Single-residue edits to a minibinder against a Ferrimonas YbjN domain-containing protein

The target was a YbjN domain-containing protein from Ferrimonas.

Target sequence: MKRWHWLLPCTLACGAVAQADTLIDASEPDTLVTLLQTHGEAVMDRDAVGDPLIIGQFQGAYYTISFYGCIRGHSCQDLMFNAAWENNGIELATINQWNSNNRYGKAFFDDVGDPTIEMAVNLNWGVSRDNFMDTVEWWFASMQKFSQEIGY

Starting binder sequence: MSFLEEFIKSPEYQRFKKIAKELIESGIDEDKIPYEKYLKDEMREILKERGLPKNIVDIFMELFKPK

A model of the two together, with the target as the first chain:
Amino acid sequence: MKRWHWLLPCTLACGAVAQADTLIDASEPDTLVTLLQTHGEAVMDRDAVGDPLIIGQFQGAYYTISFYGCIRGHSCQDLMFNAAWENNGIELATINQWNSNNRYGKAFFDDVGDPTIEMAVNLNWGVSRDNFMDTVEWWFASMQKFSQEIGY
Amino acid sequence: MSFLEEFIKSPEYQRFKKIAKELIESGIDEDKIPYEKYLKDEMREILKERGLPKNIVDIFMELFKPK
Repeated sequence: MKRWHWLLPCTLACGAVAQADTLIDASEPDTLVTLLQTHGEAVMDRDAVGDPLIIGQFQGAYYTISFYGCIRGHSCQDLMFNAAWENNGIELATINQWNSNNRYGKAFFDDVGDPTIEMAVNLNWGVSRDNFMDTVEWWFASMQKFSQEIGY
Repeated sequence: MSFLEEFIKSPEYQRFKKIAKELIESGIDEDKIPYEKYLKDEMREILKERGLPKNIVDIFMELFKPK
């Protein structure tokens, strides 16, 4: 009666075929619109120079995403999230306190004195879908917090 | 249809985009013709007549930002 030893074969993680995930970048604006639509309205347009422009809404606030590093309106590299409100008596000290207290979103008054928040996002060389969605959630949180701090 | 889908198809939005593009392409010196302020004021009037949200005006100033 021959006994063989049960040597566990090296059951390496060979049973799972790792499939490369598609990276998110600024060259596929329709993909970005689809992802943003999971949180609110989002539509695709073109700006005055022919680059992609996304117009979105989250919980009653509107924002845009401008595209930068484009080649004739395509193959863009990075984004700028932007939102702005009509000034209702906000002072510069409020803007300075925002910038001093928050890591996401640069605040300023635009050329007509309206409070504005922007967030630049580099997507060159791509990011994971989860990374992009986490960035979007930071934008929405910052936009909503800033909106409340300026009285909206 | 959503508000944003209706708005981007609206004659008012399309007219504003056309004017913005023509001014950028013309190379007119803003110091001689303060068209950014004029167009922003005109868009405010249009949006007020339509009862649109307050922050949309500044969103459309993205059309004038240099790239």

All structures and binding effects described here were predicted by computation rather than measured.

The first design carried I8Y, in helix 1 of the binder, and was predicted to bind much worse than the start. Ile8 had rested against the target's Val43, but with tyrosine the binder could not be placed reliably. The larger ring may not have fitted, although no dependable contacts were available to show this. Ile8 stayed.

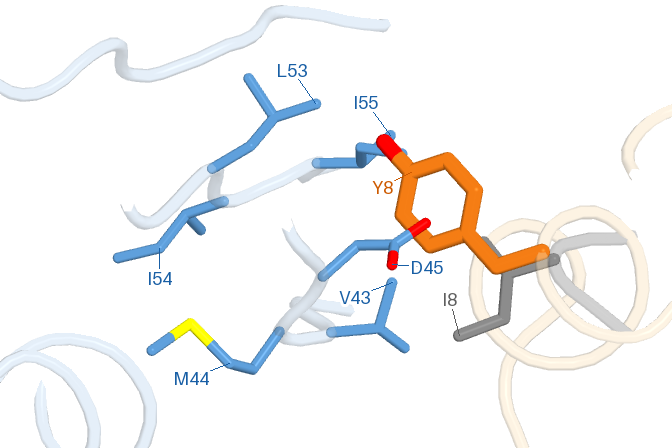
I8Y laid onto the earlier design's pose, with the old side chain in gray, the new one in orange, and target residues including Val43, Asp45 and Ile55 in blue. Here and below, any dashes link polar atoms that lie close in one sampled model; some don't hold up in repeat predictions, and the text doesn't count them.

E5K, also in helix 1, was predicted to be harmless, with no gain over the start. Lysine leaned on the target's Val43 as glutamate had, while the binder's Lys67 lost touch with target Val49. Either side chain can offer its methylene groups to a valine, which may explain why reversing the charge mattered little. The edit was not kept.

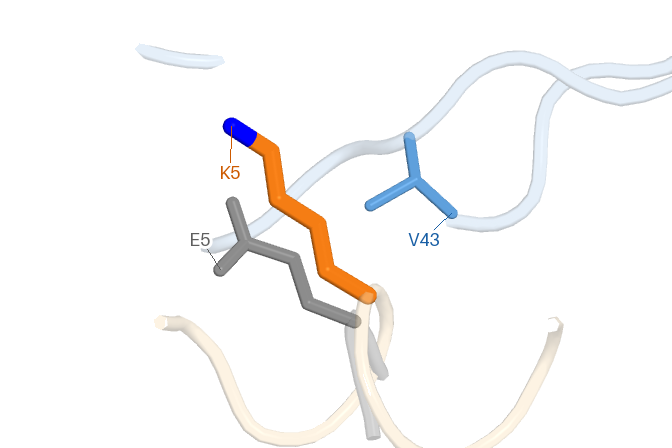
E5K beside the target's Val43.

With E36G, in helix 3, predicted binding was about the same. Glu36 had sat near the target's similarly charged Asp111, and glycine made no lasting contact. Any repulsion there was perhaps mild, or its relief was offset by glycine's poor fit in a helix. The starting sequence remained the best design so far.

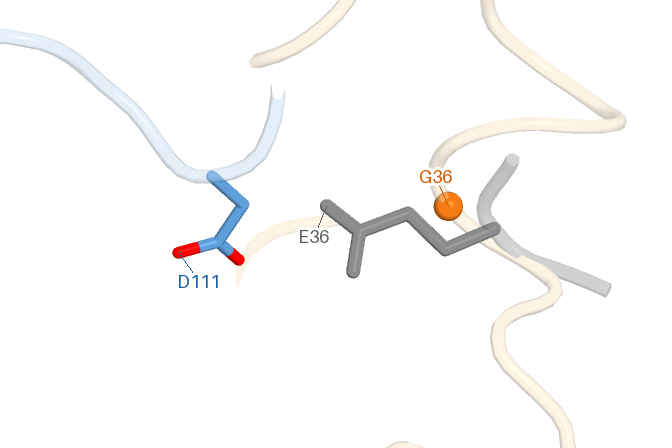
E36G with the target's Asp111.

The predicted effect of R44K, further along helix 3, was neutral. Arginine had formed a salt bridge with the target's Asp114, and lysine formed it too, suggesting that either positive side chain could serve. Arg44 was retained.

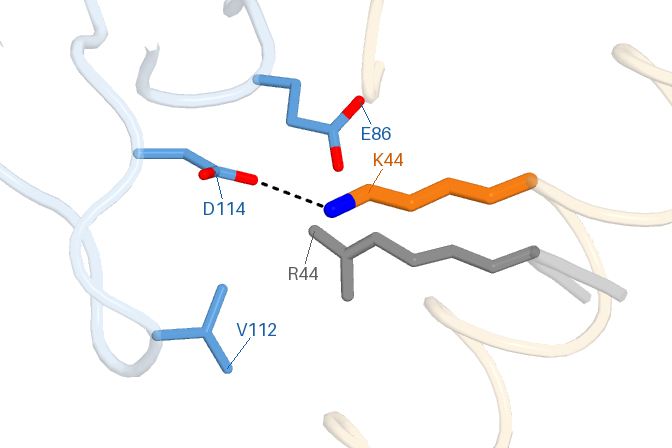
R44K with target residues Glu86, Val112 and Asp114.

The next design introduced D58P in helix 4 and was predicted to bind better. Asp58 had lain against the target's Ala84 and Asp114, bringing negative charges together. Proline kept those neighbors without the charge and also reached target Trp85 and Glu86. The binder's Ile59 gained contact with target Ala84, and its Asn55 shifted from target Trp85 to Tyr152. Relief of the repulsion and added nonpolar contact plausibly outweighed the loss of the bridge from binder Arg44 to target Asp114. This became the best design so far, and D58P was carried forward.

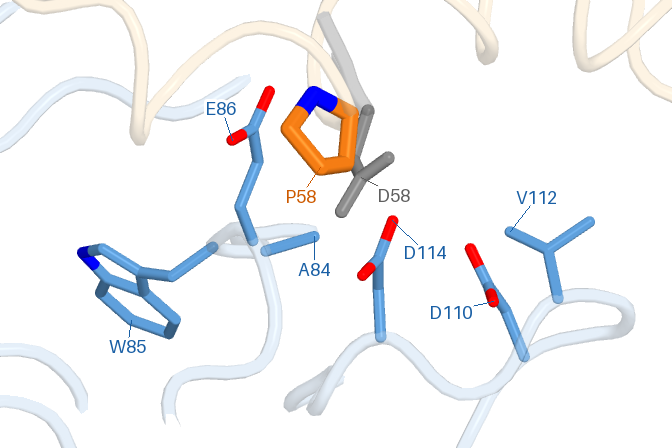
D58P among target residues including Ala84, Trp85, Glu86 and Asp114.

On that background, K17A in helix 2 was predicted to be harmful. Lys17 had made a salt bridge with the target's Asp45, whereas the short, uncharged alanine held no stable contact. The bridge from binder Lys65 to target Glu118 also disappeared. Lost charge pairing was the likely cost, and the edit was dropped.

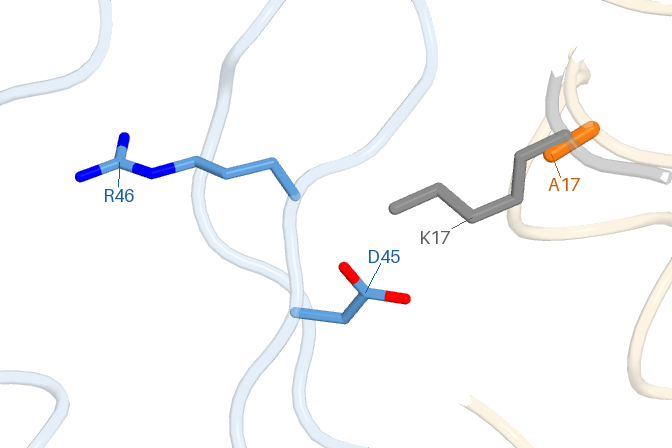
K17A with the target's Asp45 and Arg46.

The modelled interface deteriorated with F64L, in helix 4. Phe64 had only grazed the target's Ala48, and leucine found no steady partner. Next door, binder Leu63 gained contact with target Asp47 but lost its backbone hydrogen bond to target Ala48 and its contact with target Leu53. The ring may therefore have helped position this end of the helix. Phe64 stayed.

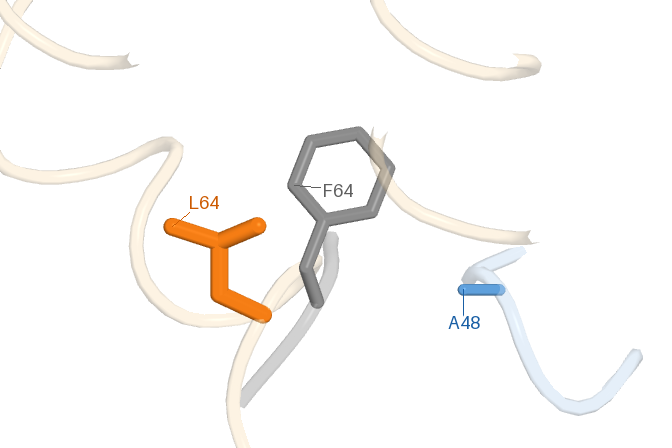
F64L near the target's Ala48.

A design with K17I, in helix 2, was predicted to bind worse than the best design so far. Isoleucine gave up the salt bridge to the target's Asp45 and merely brushed its Arg46 and Ala48. New contacts elsewhere, including binder Lys21 against target Ala48, apparently did not compensate. A larger nonpolar group seemed no substitute for the positive charge, and lysine was retained.

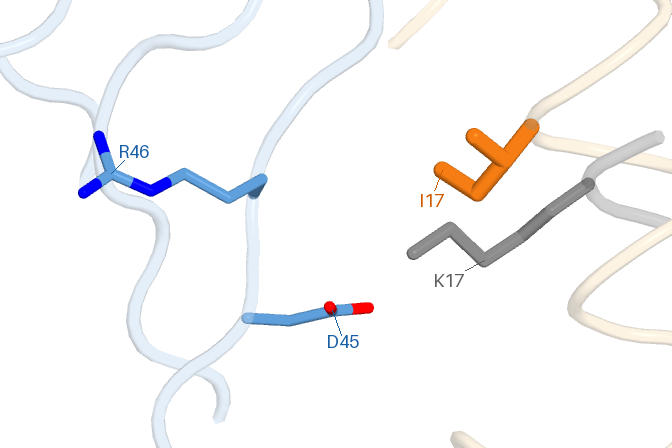
K17I alongside target residues Asp45 and Arg46.

F60Y, in helix 4, had a negative predicted effect. Phe60 had sat against the target's Ile55, a contact that tyrosine did not maintain, and binder Pro58 lost touch with target Glu86 and Asp114. Tyrosine adds only a hydroxyl, so that polar group was probably hard to accommodate in nonpolar surroundings. The edit was discarded.

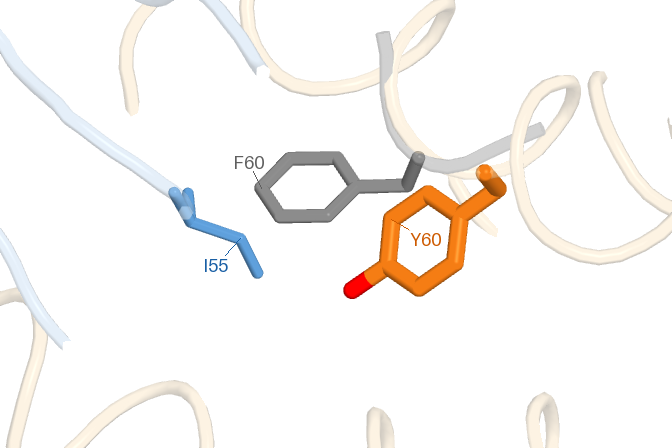
F60Y with the target's Ile55.

E5R, in helix 1, was predicted to be harmful. Glutamate's contact with the target's Val43 gave way to glancing contacts with target Gln37, Glu41 and Val43. Positive charge alone was an unlikely cause, since lysine had been tolerated, although that was before D58P. Arginine's broader end may have settled less well against the valine. Glu5 remained.

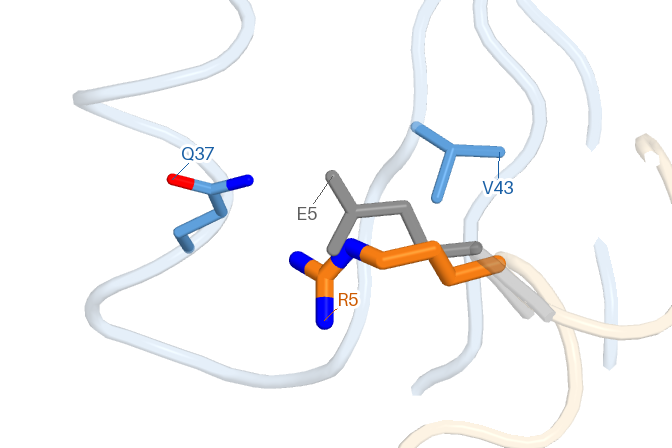
E5R with target residues Gln37 and Val43.

When N55K was made near the start of helix 4, the modelled interface deteriorated. Asn55 had touched the target's Tyr152 and shared a backbone-to-backbone hydrogen bond with its Glu86. Lysine instead bonded to the backbone of target Gly60. The binder's Pro58 and Ile59 also lost contact with target Asp114 and Ala84, respectively, suggesting that the long side chain altered how the helix sat. The edit was not kept.

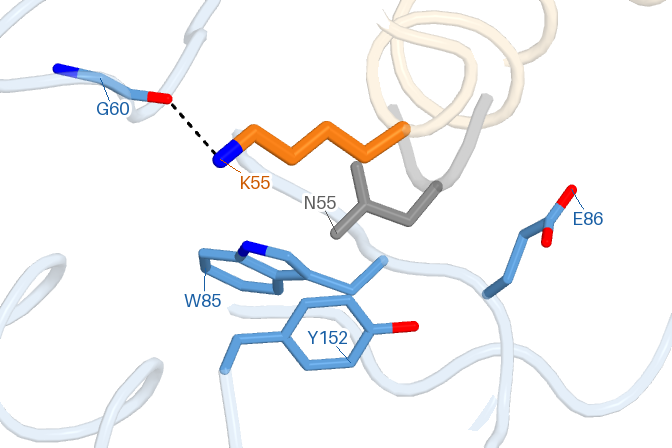
N55K with the target's Gly60, Trp85, Glu86 and Tyr152.

The design carrying K17D, in helix 2, was predicted to bind much worse. No reliable bound arrangement emerged, so its contacts could not be read. The edit put an acid where lysine had paired with the target's Asp45, and turning attraction into repulsion would explain a larger penalty than alanine or isoleucine had incurred. Lys17 stayed.

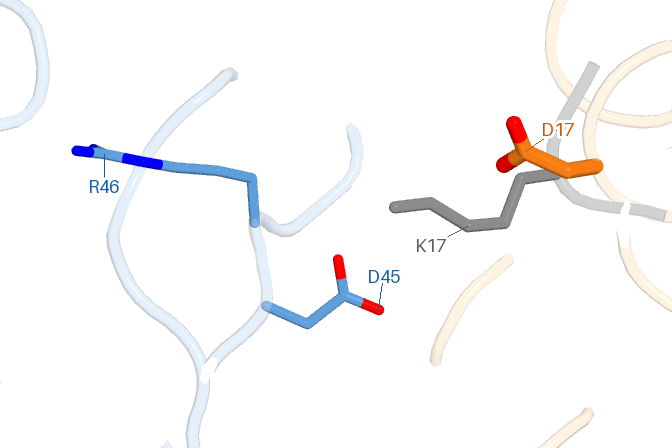
K17D shown with the target's Asp45 and Arg46.

For N55I, in helix 4, the predicted effect was negative. Isoleucine still touched the target's Tyr152 but lacked the backbone hydrogen bond to its Glu86. As with lysine at this position, binder Ile59 came away from target Ala84. Asparagine may have supported a local backbone geometry that neither replacement reproduced, and it was retained.

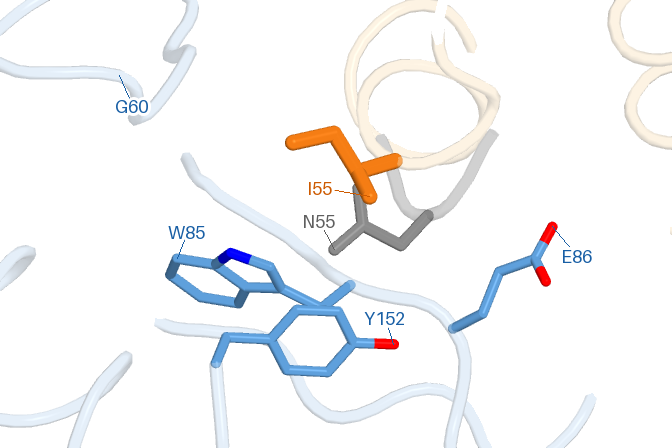
N55I among target residues Gly60, Trp85, Glu86 and Tyr152.

I8S, in helix 1, gave a design predicted to bind worse. The small, polar serine lost isoleucine's hold on the target's Val43, and binder Glu5 lost contact with the same valine. Together with the tyrosine result, this suggested a need for a medium-sized hydrophobic side chain. The edit was dropped.

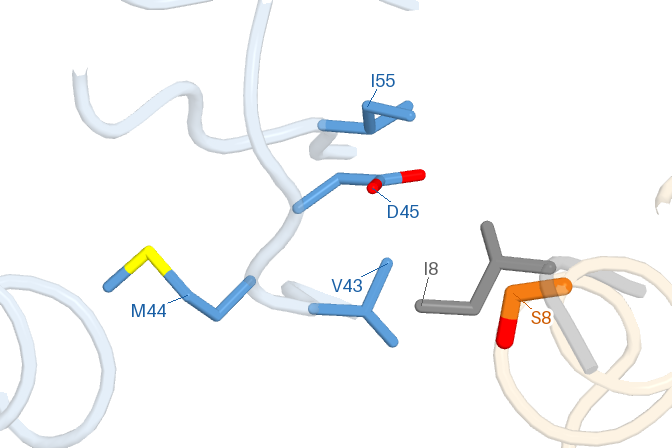
I8S with the target's Val43, Met44, Asp45 and Ile55.

F64E, in helix 4, was predicted to be harmful. Phenylalanine's light touch on the target's Ala48 was replaced by a negative charge near target Asp111. Binder Leu63 again lost its backbone hydrogen bond to Ala48, and a new salt bridge from binder Lys65 to target Asp47 did not rescue the design. Repulsion may have contributed, but the shared outcome with leucine pointed to loss of the ring. The best design so far still carried only D58P.

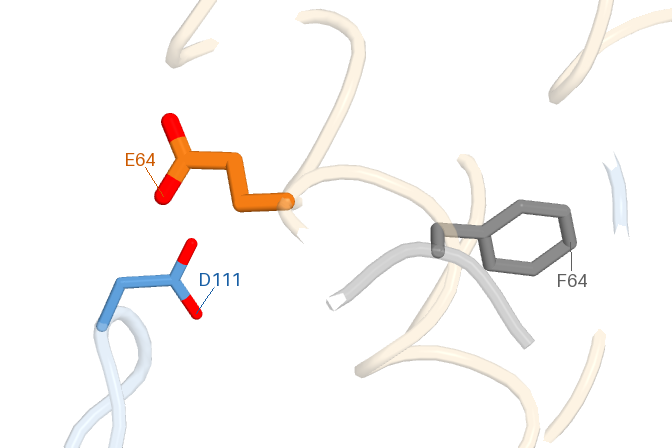
F64E and the target's Asp111, with the old binder laid onto the new pose.

With E62I, in helix 4, the modelled interface improved greatly. Glu62 had touched the target's Thr64 and Asn82 and hydrogen-bonded to its Ser66, but had also sat close to the negative charge of target Glu118. Isoleucine removed that pairing and nestled against target Met80 and Asn82. Elsewhere, binder Phe3, Ile8 and Lys21 gained contact with target Tyr62, Asp45 and Ala48, respectively, while losses included the bridge from binder Lys40 to target Asp110. Exchanging repulsion for nonpolar contact was probably worth more than the polar bonds given up. E62I joined D58P in the new best design so far.

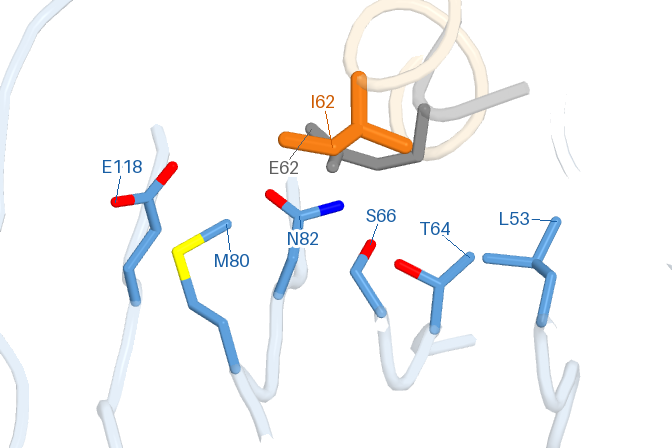
E62I among target residues including Thr64, Ser66, Met80, Asn82 and Glu118.

Adding I24H, in helix 2, to that design had a negative predicted effect. Both isoleucine and histidine lay against the target's Val49, so the direct contact did not explain the difference. The more polar ring may have suited valine less well, and binder Ile8 lost contact with target Asp45 while binder Lys40 lost a salt bridge to target Glu86. Ile24 stayed.

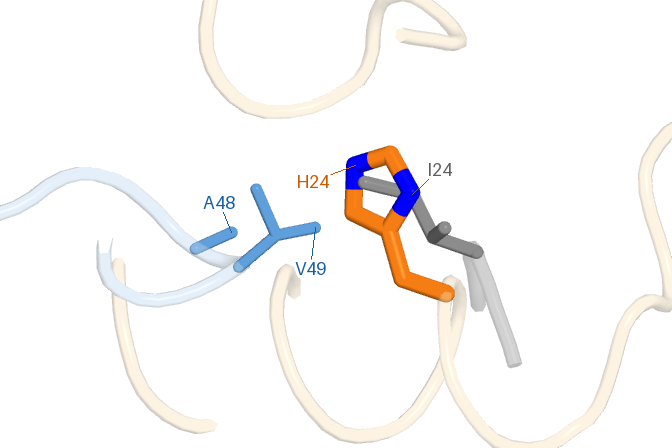
I24H beside the target's Ala48 and Val49.

The best design overall combined D58P and E62I and was predicted to bind much better than the start, with a confidently modelled interface.

Final binder sequence: MSFLEEFIKSPEYQRFKKIAKELIESGIDEDKIPYEKYLKDEMREILKERGLPKNIVPIFMILFKPK

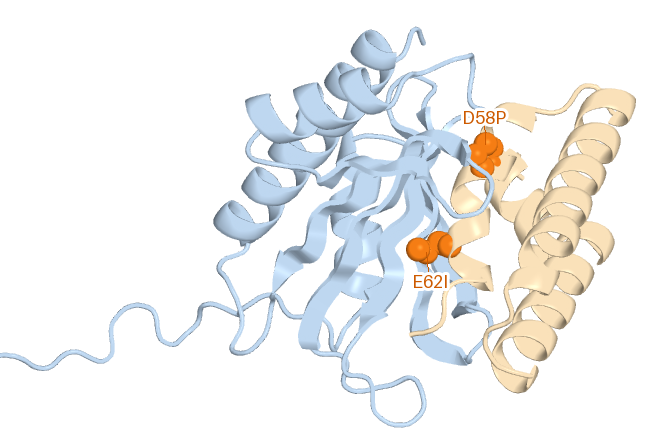
The whole final complex, with the target in pale blue, the binder in pale orange, and the side chains changed by D58P and E62I as orange spheres.

Against this target, the predictions favored a nonpolar face where binder helix 4 lay across the target's strands. Pro58 met target Ala84 and Trp85, Ile59 met target Tyr62 through Thr64, Phe60 met target Ile55, and Ile62 met target Met80 and Asn82. Both predicted gains came from replacing a binder acid near a target acid with a nonpolar residue. On the same helix, Asn55 and Phe64 were preferred to the replacements tried, even though Phe64 made little direct contact.

Elsewhere on the binder, the predictions favored medium-sized hydrophobic side chains at Ile8 and Ile24, facing target Val43 and Val49, and a positive charge at Lys17, facing target Asp45. In the final model, binder Lys40, Arg44, Lys65 and Lys67 also paired with target acids, and binder Phe3, Leu4, Pro53 and Ile56 gathered around target Tyr62, although among these only Arg44 was varied.

The changes most strongly disfavored were an acid at binder position 17 and a bulky tyrosine at 8. The predictions also argued against uncharged residues at 17, more polar ones at 8, 24 and 60, arginine at 5, and acids at 58, 62 and 64. Removing the acid at 36 brought no predicted gain, so relieving a like-charge pair appeared most useful where the replacement also made nonpolar contact with the target.